# Editing an antibody against a Pseudomonas otitidis repair protein

The target was a nucleotide excision repair protein from Pseudomonas otitidis, or possibly one domain of it. Its binding site combined a nonpolar helical patch with nearby arginines and a glutamate-bearing loop.

Target sequence: MAPDIPQDEDERWEWVKYQLRTRGHSLAEVARRLGVSSAAVKNAKRQPYPRVERAIAALLELAPAQLWPERRHPTLGTTGPSTASNVRTTVASDEED

Starting antibody Fv: VH: QVQLQQPGTDLVKPGASVKLSCKASGYTDNVYKIHWVKQRPGQGLEWIGNILFFLGIINQNEKFKNKATLTVDKSSSTAYMHLSSLTSEDSAVYYCAIPPISGNYWGQGTTLTVSS VL: DIVMTQSQKFMSTSVGDRVSVTCKASQNVGNRLAWYQQKPGQSPKALIYSASNRHSGVPDRFTGSGSGTDFTLTISDVQSEDLTEYFCEQSIQATATFGGGTKLEIK

Backbone model:
């Protein structure tokens, strides 16, 4: 049985850390590969951070929208259906967009 | 939309090497992983490996560890597969693809012929 | 490595029939299973992801089912364009593997 991804922010973050470890990965590795601090990676726990979200999702063989359905996720080169609402929290401090 | 562009054919001699390319064009900000797949005439699909574009992480089928080397050039949004010590067994169509959960994007494939 | 087995390389069917293509994983892959269709001379096309989710534009007659180790692609009301080849793929690990393929042929 495939486990449901927790929707609670704290439970989901622990689930992500566990899943990364079972696959031989870690958030520290994500930080190193992206060239950012571990503290910066932790920001994805509570706020949209698309680069970190995509990196984590890729390592878990998931789409970012499966992990964070409440966040906005642009589709590859097309206007596809959104799987989640993208309201209030989209005013994140991340300026990479 | 994303398009994966591959050269249509390549003809090489046994013992040589070749570098196959797969250029991602269109809206590519979300292209995170590229798979490489081999298909010999009349046969099934054989996964060679993938490269996580921005992370530089390579996962590869053990069968191809001494045959294929995967790289990317981020500035040109191009993935490469270097095949070495070519033999007639390497004659095949080689596809690049984005994982199905991220979309349904396959290159048209490069037909590689290793001349006898 | 996870071995994906499609035990039938060829299956005979007729237009209008219902046919089921099976795929067995050597170990539990959860729902991380995709189905592809490939017509001669063309690139593969993903039909199903996550075991049972149809890709956009895939007709309702294609249904994926199963979890864990046993998976099925069912085609109801087979059309002539469906008489081609189908592959399964697991993606639960960082390494992926394909099944050997099943070709549907006219009976």

The prefixes H: and L: mark the antibody's heavy and light chains, and residues without a prefix belong to the target. Numbering runs sequentially along each chain rather than following an antibody scheme. All structures and effects on binding were computed, not measured in experiments.

A script chose the edits. Each variant was built from and compared with the reference, the best design up to that point, which was initially the starting Fv.

## 1. H:Y32K, H:L52I, L:R32K

H:Y32K replaced a ring resting on Arg54, and H:L52I reshaped a leucine touching Ala58 and Leu59. L:R32K changed an arginine that contacted Leu62 and hydrogen-bonded to the Leu60 and Glu61 backbone, close to the like-charged Arg23.

With these edits, the complex was predicted to form far less readily. No reliable pose emerged, though a lysine beside Arg54 could plausibly have been repelled.

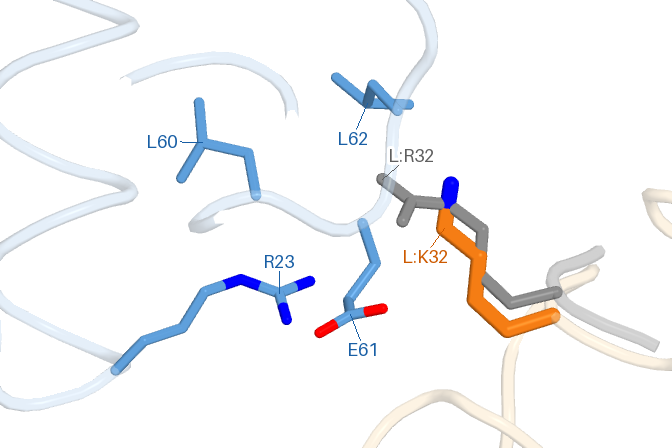
L:R32K overlaid on the reference pose near Arg23, Leu60, Glu61 and Leu62, with the old side chain gray, the new one orange and target residues blue. In every panel, a dashed line is a polar contact in that particular model; the description keeps to bonds found in a majority of the models.

## 2. H:I57D, H:I101W

H:I57D put an acid where isoleucine had leaned on Arg33. H:I101W enlarged a CDR-H3 residue lying against Leu62, Ala63 and Gln66.

Scored against the target, the variant showed a loss in predicted affinity. Its placement was uncertain. Aspartate may have sacrificed useful nonpolar contact, or tryptophan may have been too bulky.

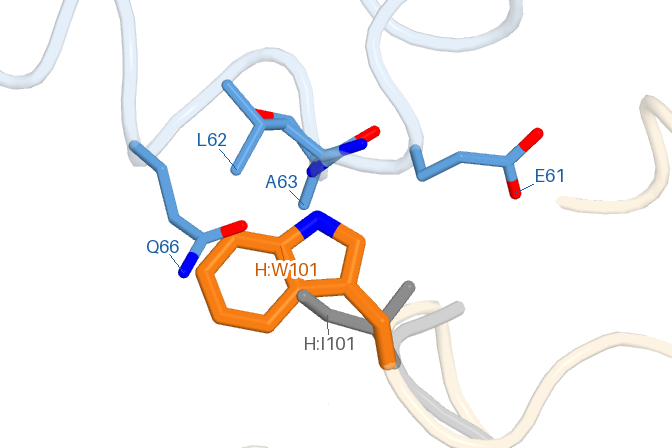
H:I101W overlaid on the reference pose beside Glu61, Leu62, Ala63 and Gln66.

## 3. H:N30F, L:R32H, L:S91A

H:N30F removed an amide that hydrogen-bonded to Arg54 and touched Leu76. L:R32H shortened the arginine reaching the Leu60–Leu62 stretch, and L:S91A trimmed a serine grazing Glu61.

The variant showed much poorer predicted binding. No dependable geometry was found, but phenylalanine could not have kept the side-chain hydrogen bond to Arg54, a possible cost.

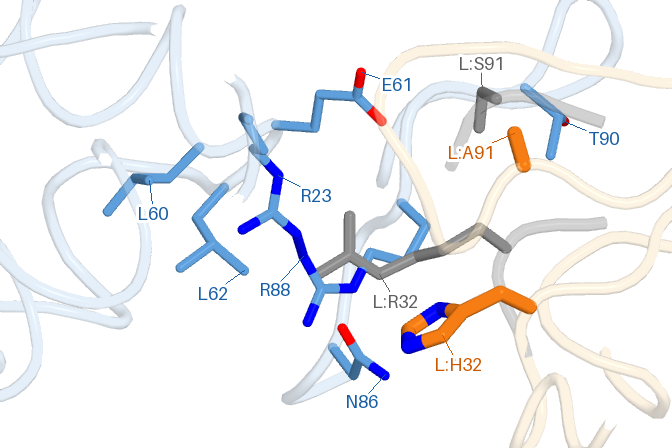
L:R32H and L:S91A, shown with Arg23, Leu60, Glu61 and Leu62.

## 4. H:G56M, L:R32K, L:S91T

H:G56M added a side chain to a glycine that brushed Arg33. L:R32K again altered the arginine beside Leu62, while L:S91T enlarged the serine near Glu61.

Modelled target engagement fell far below that of the reference, with no trustworthy pose. Glycine permits backbone shapes that methionine resists, so strain in CDR-H2 was one possible cause.

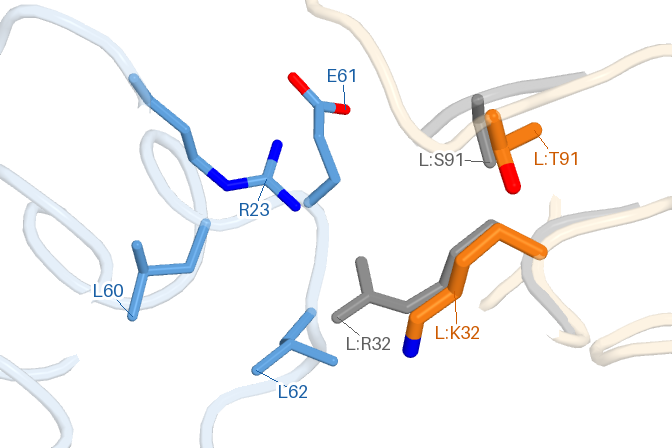
L:R32K and L:S91T overlaid on the reference pose near Arg23, Leu60, Glu61 and Leu62.

## 5. H:N30I, H:K33R, H:F54W

H:N30I removed the hydrogen-bond partner of Arg54. H:K33R changed a lysine that formed a salt bridge with Glu61 and bonded to the Ala58 backbone. H:F54W enlarged a ring only loosely touching Arg33.

When these edits were introduced, the predicted complex was much weaker and its arrangement unresolved. Arginine preserved the charge but perhaps not lysine's fit, although either other edit could have been responsible.

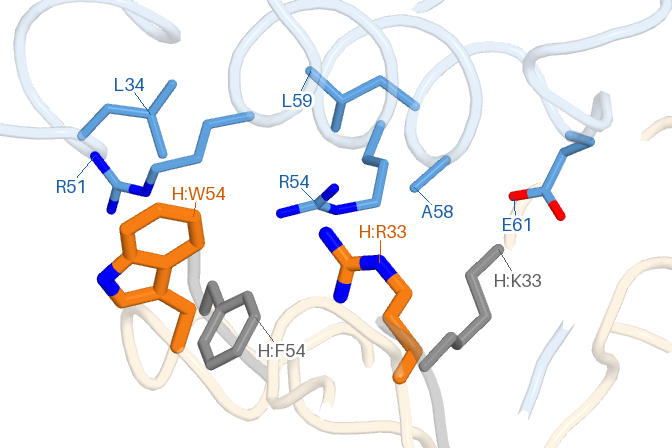
H:K33R and H:F54W overlaid on the reference pose among Leu34, Arg51, Arg54, Ala58, Leu59 and Glu61.

## 6. H:L55I, L:R32G

H:L55I altered a leucine nestled among Arg33, Leu34, Ala55 and Leu59, its backbone bonded to Arg33. L:R32G deleted the side chain reaching the Leu60–Leu62 stretch.

Of the two designs, the reference was the better predicted binder. The variant had no convincing pose. Isoleucine branches nearer the backbone and may have fitted poorly, while glycine offered no replacement for arginine's contacts.

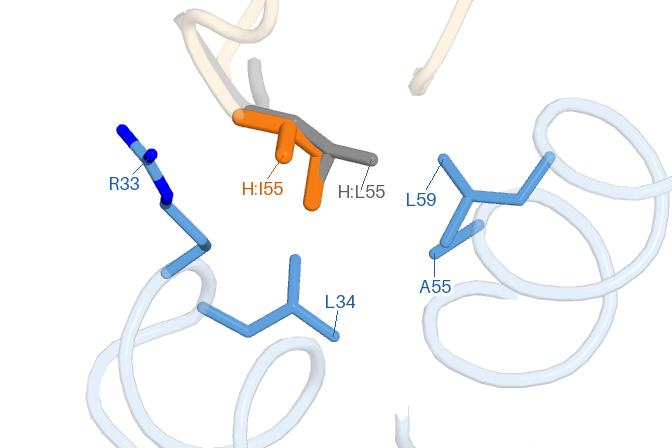
H:L55I beside Arg33, Leu34, Ala55 and Leu59.

## 7. H:L55Y, H:S102N, L:I92K

H:L55Y put an aromatic ring in place of that nestled leucine. H:S102N changed a serine skimming Leu76, and L:I92K replaced an isoleucine whose backbone bonded to Arg23.

After these edits, the complex was expected to form much less readily, and it could not be placed reliably. Tyrosine may have crowded the nonpolar patch, and lysine may have been repelled by Arg23.

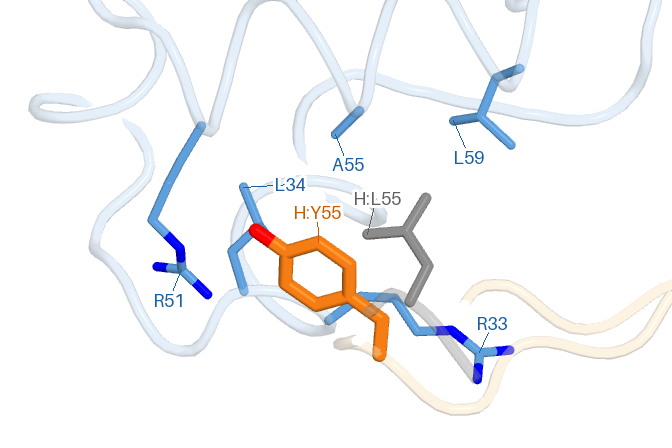
H:L55Y overlaid on the reference pose near Arg33, Leu34, Arg51, Ala55 and Leu59.

## 8. H:D29E, H:L55I, H:I57A

H:D29E lengthened an acid at the fringe of Arg54. H:L55I again reshaped the leucine against Leu34 and Leu59, and H:I57A shortened its neighbour on Arg33.

Against the target, this variant had a large loss in computed affinity. Its contacts remained uncertain, but the two CDR-H2 edits together may have loosened the nonpolar packing.

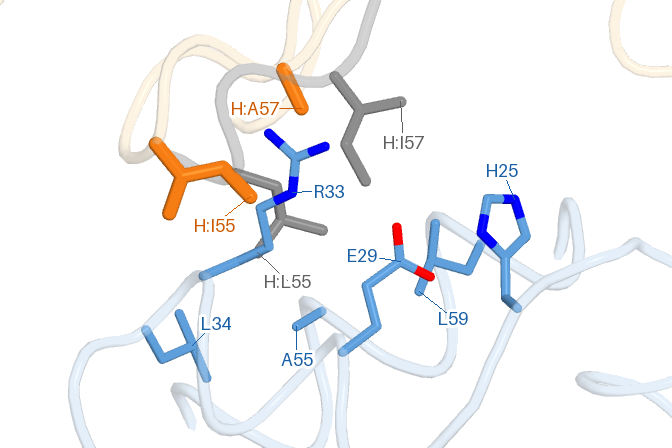
H:L55I and H:I57A overlaid on the reference pose near Glu29, Arg33, Leu34, Ala55 and Leu59.

## 9. H:I57E, H:I101H, L:N31T

H:I57E and H:I101H replaced the isoleucines lying on Arg33 and Leu62, respectively. L:N31T altered an asparagine that just reached Ala2.

The variant showed far poorer modelled binding and no settled pose. As with aspartate earlier, an acid near Arg33 brought no evident rescue. Both heavy-chain sites may have favored hydrocarbon over polar groups.

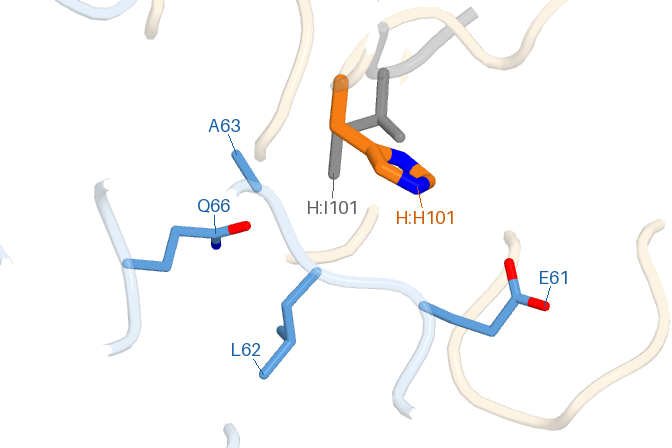
H:I101H beside Glu61, Leu62, Ala63 and Gln66.

## 10. H:L55N, H:I101S, H:S102M

H:L55N and H:I101S put polar groups in place of side chains covering Leu34 and Leu59, and Leu62, respectively. H:S102M extended the serine at the edge of Leu76.

Predicted engagement was sharply reduced relative to the reference. No credible pose was available, but giving up nonpolar cover on both surfaces was a likely cost.

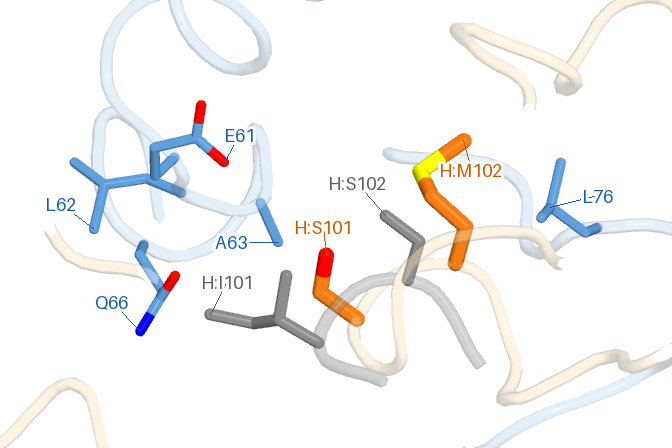
H:I101S and H:S102M overlaid on the reference pose near Leu62, Ala63, Gln66 and Leu76.

## 11. H:F54L, H:I57L

H:F54L replaced the ring that grazed Arg33, and H:I57L moved the branch point of the side chain resting on that arginine.

With both edits introduced, the predicted complex was much tighter, and this variant became the reference. The pose shifted: H:Leu54 met Leu34 and Arg51, while H:Leu57 spread across His25, Glu29, Arg33 and Leu59. H:His35 gained a hydrogen bond to Glu61 and H:Lys33 one to the Leu59 backbone, though the lysine also neared Arg23 and H:Asn30 lost Arg54. The leucines probably followed the helical surface better, but their contributions could not be separated.

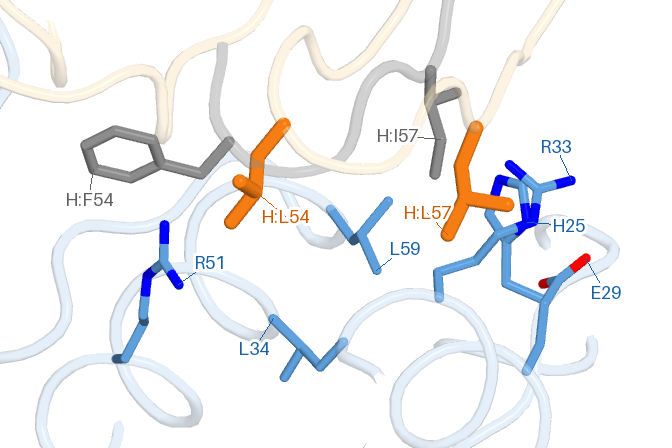
H:I57L and H:F54L among His25, Glu29, Arg33, Leu34, Arg51 and Leu59.

## 12. H:L55M, H:I58P, L:I92T

H:L55M changed the leucine now lying against Val30, Arg33 and Leu34. H:I58P altered a residue brushing His25, and L:I92T changed the one whose backbone bonded to Arg23.

Between this variant and the reference, the prediction strongly favored the reference. The variant's pose was undetermined. Methionine may have fitted less snugly, or proline may have distorted the strand leaving the loop.

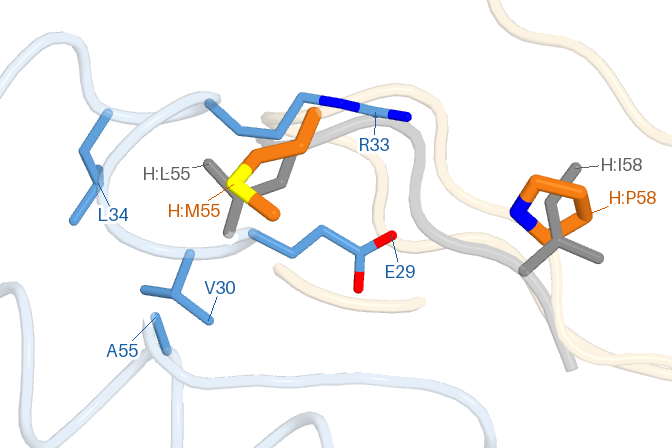
H:L55M and H:I58P overlaid on the reference pose near Glu29, Val30, Arg33, Leu34 and Ala55.

## 13. H:P99R, L:G30E, L:R32N

H:P99R replaced a proline just touching Glu61, and L:G30E extended a glycine with no steady target contact. L:R32N changed the arginine that still contacted Leu60 and Leu62 close to Arg23.

Upon these edits, the complex was predicted to form more readily, making this the new reference. In a shifted pose, L:Glu30 lay against Tyr18 and hydrogen-bonded to it, L:Asn32 bonded to Arg23, and H:Arg99 only grazed Glu61. H:Lys33 lost its salt bridge and Ala58 bond but moved clear of Arg23.

Turning a repulsion into a hydrogen bond probably helped. Removing the charge was no guarantee, since the earlier glycine variant had lost ground.

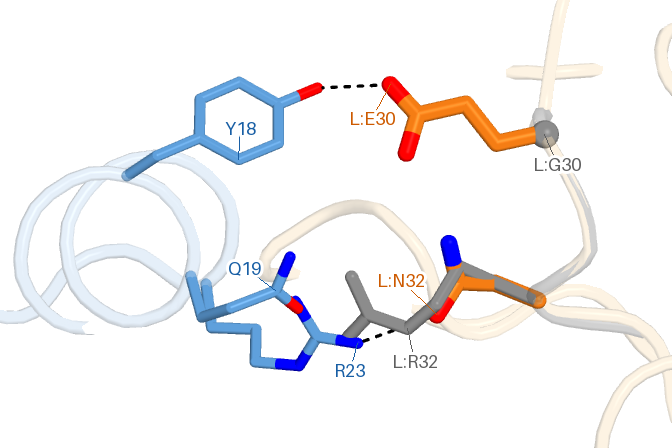
L:R32N and L:G30E near Tyr18, Gln19 and Arg23, with the old binder laid onto the new pose.

## 14. H:V31N, L:N32L, L:Y49A

H:V31N changed a valine loosely near Arg54, Ala58 and Leu76. L:N32L removed the amide bonded to Arg23, and L:Y49A trimmed a framework tyrosine grazing Met1.

Scored against the target, the variant lost predicted affinity. The pose moved, and H:Asn31 bonded to the Arg54 backbone. However, L:Leu32 only skimmed Gln19 and Arg23, L:Ala49 made no lasting contact, and backbone bonds from L:Ser91 to Arg23 and H:Ile101 to Glu61 disappeared. Losing polar partners for Arg23 probably outweighed the new bond.

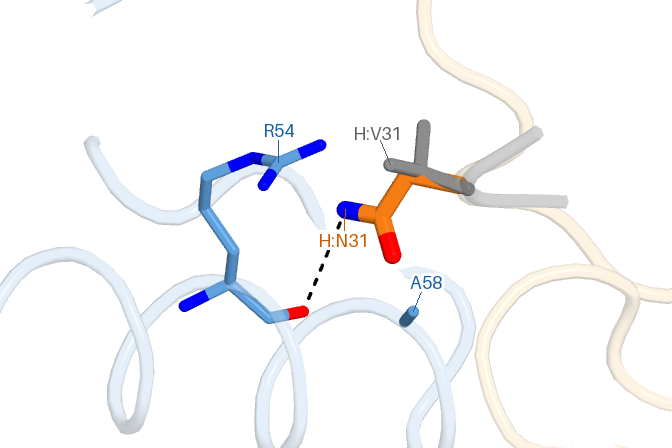
H:V31N near Arg54 and Ala58, with the old binder laid onto the new pose.

## 15. H:D29A, H:L52F, H:L57N

H:D29A shortened the acid bordering Arg54 and Leu76. H:L52F enlarged the leucine on Ala58 and Leu59, and H:L57N made the contact with Glu29, Arg33 and Leu59 polar.

The variant showed much poorer computed binding, without a reliable pose. H:Asp29 had been peripheral, so disrupted CDR-H2 packing seemed the likelier explanation.

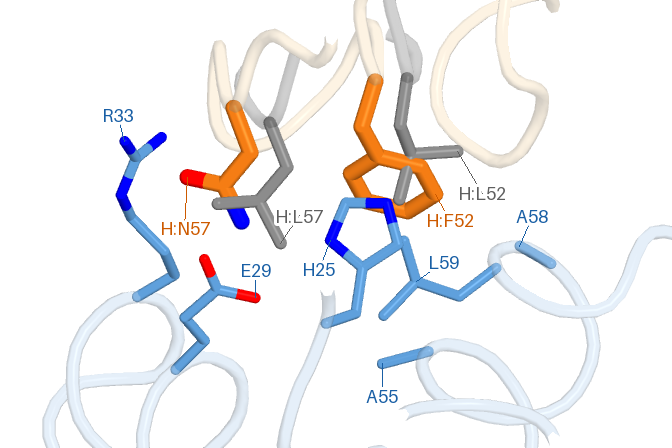
H:L57N and H:L52F overlaid on the reference pose near Glu29, Arg33, Ala55, Ala58 and Leu59.

## 16. H:K33A, H:I101V, L:Q93S

H:K33A truncated a lysine that lay against Leu59 and Glu61 and bonded to the Leu59 backbone. H:I101V shortened the residue touching Pro3 and Leu62, whose backbone bonded to Glu61. L:Q93S altered a glutamine loosely near Thr22 and Arg23.

Modelled engagement dropped steeply relative to the reference. H:Ala33 kept only Glu61, H:Val101 kept only Leu62, and L:Ser93 remained marginal. H:Leu55 gained Leu59 but lost Leu34 and its Arg33 bond, while H:Leu57 lost Glu29. The shorter side chains apparently weakened anchoring, despite a new bond from H:Asn50 to Glu61.

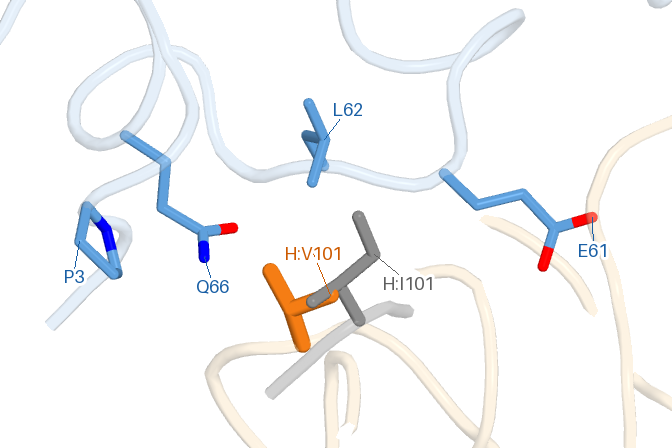
H:I101V beside Pro3, Glu61, Leu62 and Gln66.

## 17. H:D29F, H:V31D, L:I92F

H:D29F and H:V31D changed two residues making only slight contact around Arg54 and Leu76. L:I92F enlarged a residue whose backbone now bonded to Thr22.

When these edits were introduced, the predicted complex was tighter, and the variant became the reference. H:Asp31 rested against Arg54 and formed a salt bridge with it. L:Phe92 kept the backbone bond and added packing on Thr22, whereas H:Phe29 had no steady target contact. H:Leu55 gained Ala55 and Leu59 as its neighbours H:Leu54 and H:Leu57 released them. The charge pair and added packing probably helped, though neither was tested alone.

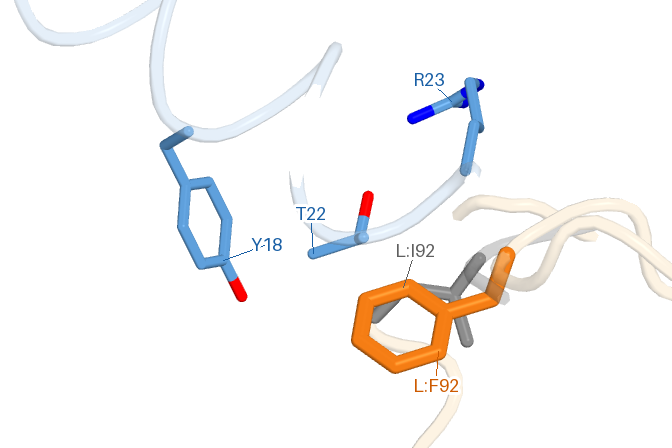
L:I92F beside Tyr18, Thr22 and Arg23.

## The final design and what the target wants

Variant 17 was the best overall, with a confidently modelled interface and far better predicted binding than the start. It carried H:D29F, H:V31D, H:F54L, H:I57L, H:P99R, L:G30E, L:R32N and L:I92F.

Final sequence: VH: QVQLQQPGTDLVKPGASVKLSCKASGYTFNDYKIHWVKQRPGQGLEWIGNILFLLGLINQNEKFKNKATLTVDKSSSTAYMHLSSLTSEDSAVYYCAIRPISGNYWGQGTTLTVSS VL: DIVMTQSQKFMSTSVGDRVSVTCKASQNVENNLAWYQQKPGQSPKALIYSASNRHSGVPDRFTGSGSGTDFTLTISDVQSEDLTEYFCEQSFQATATFGGGTKLEIK

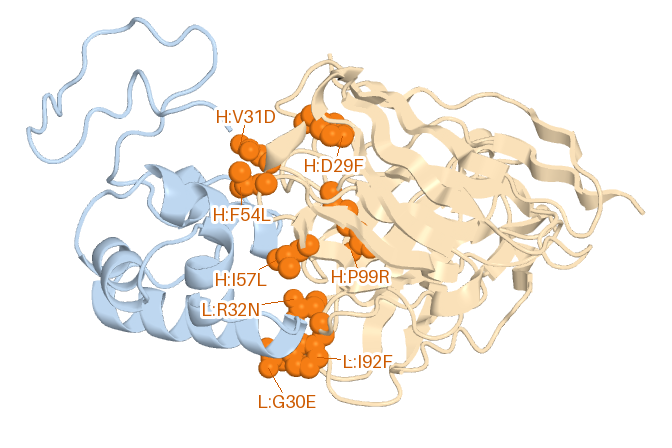
The final complex, with the target pale blue, the binder pale orange and side chains that differ from the start as orange spheres.

Because edits always came in groups, the preferences at individual positions remained inferences. The predictions favored leucines at H:52, H:54, H:55 and H:57, covering Leu34, Ala55, Ala58, Leu59 and the neighbouring arginines, along with isoleucine at H:101 against Leu62 and Gln66.

Around that core, they favored matched polar partners: aspartate at H:31 for Arg54, lysine at H:33 for His25 and the Leu59 backbone, histidine at H:35 for Glu61, glutamate at L:30 for Tyr18, and asparagine at L:32 for Arg23. Phenylalanine suited L:92 beside Thr22, and glycine at H:56 offered its backbone to Arg33.

The predictions argued against polar or bulky aromatic replacements in the nonpolar core, shortening H:Lys33 or H:Ile101, and placing positive light-chain residues beside Arg23. Even conservative swaps at H:Leu55 appeared only in variants predicted to bind worse, suggesting that shape mattered as much as hydrophobicity.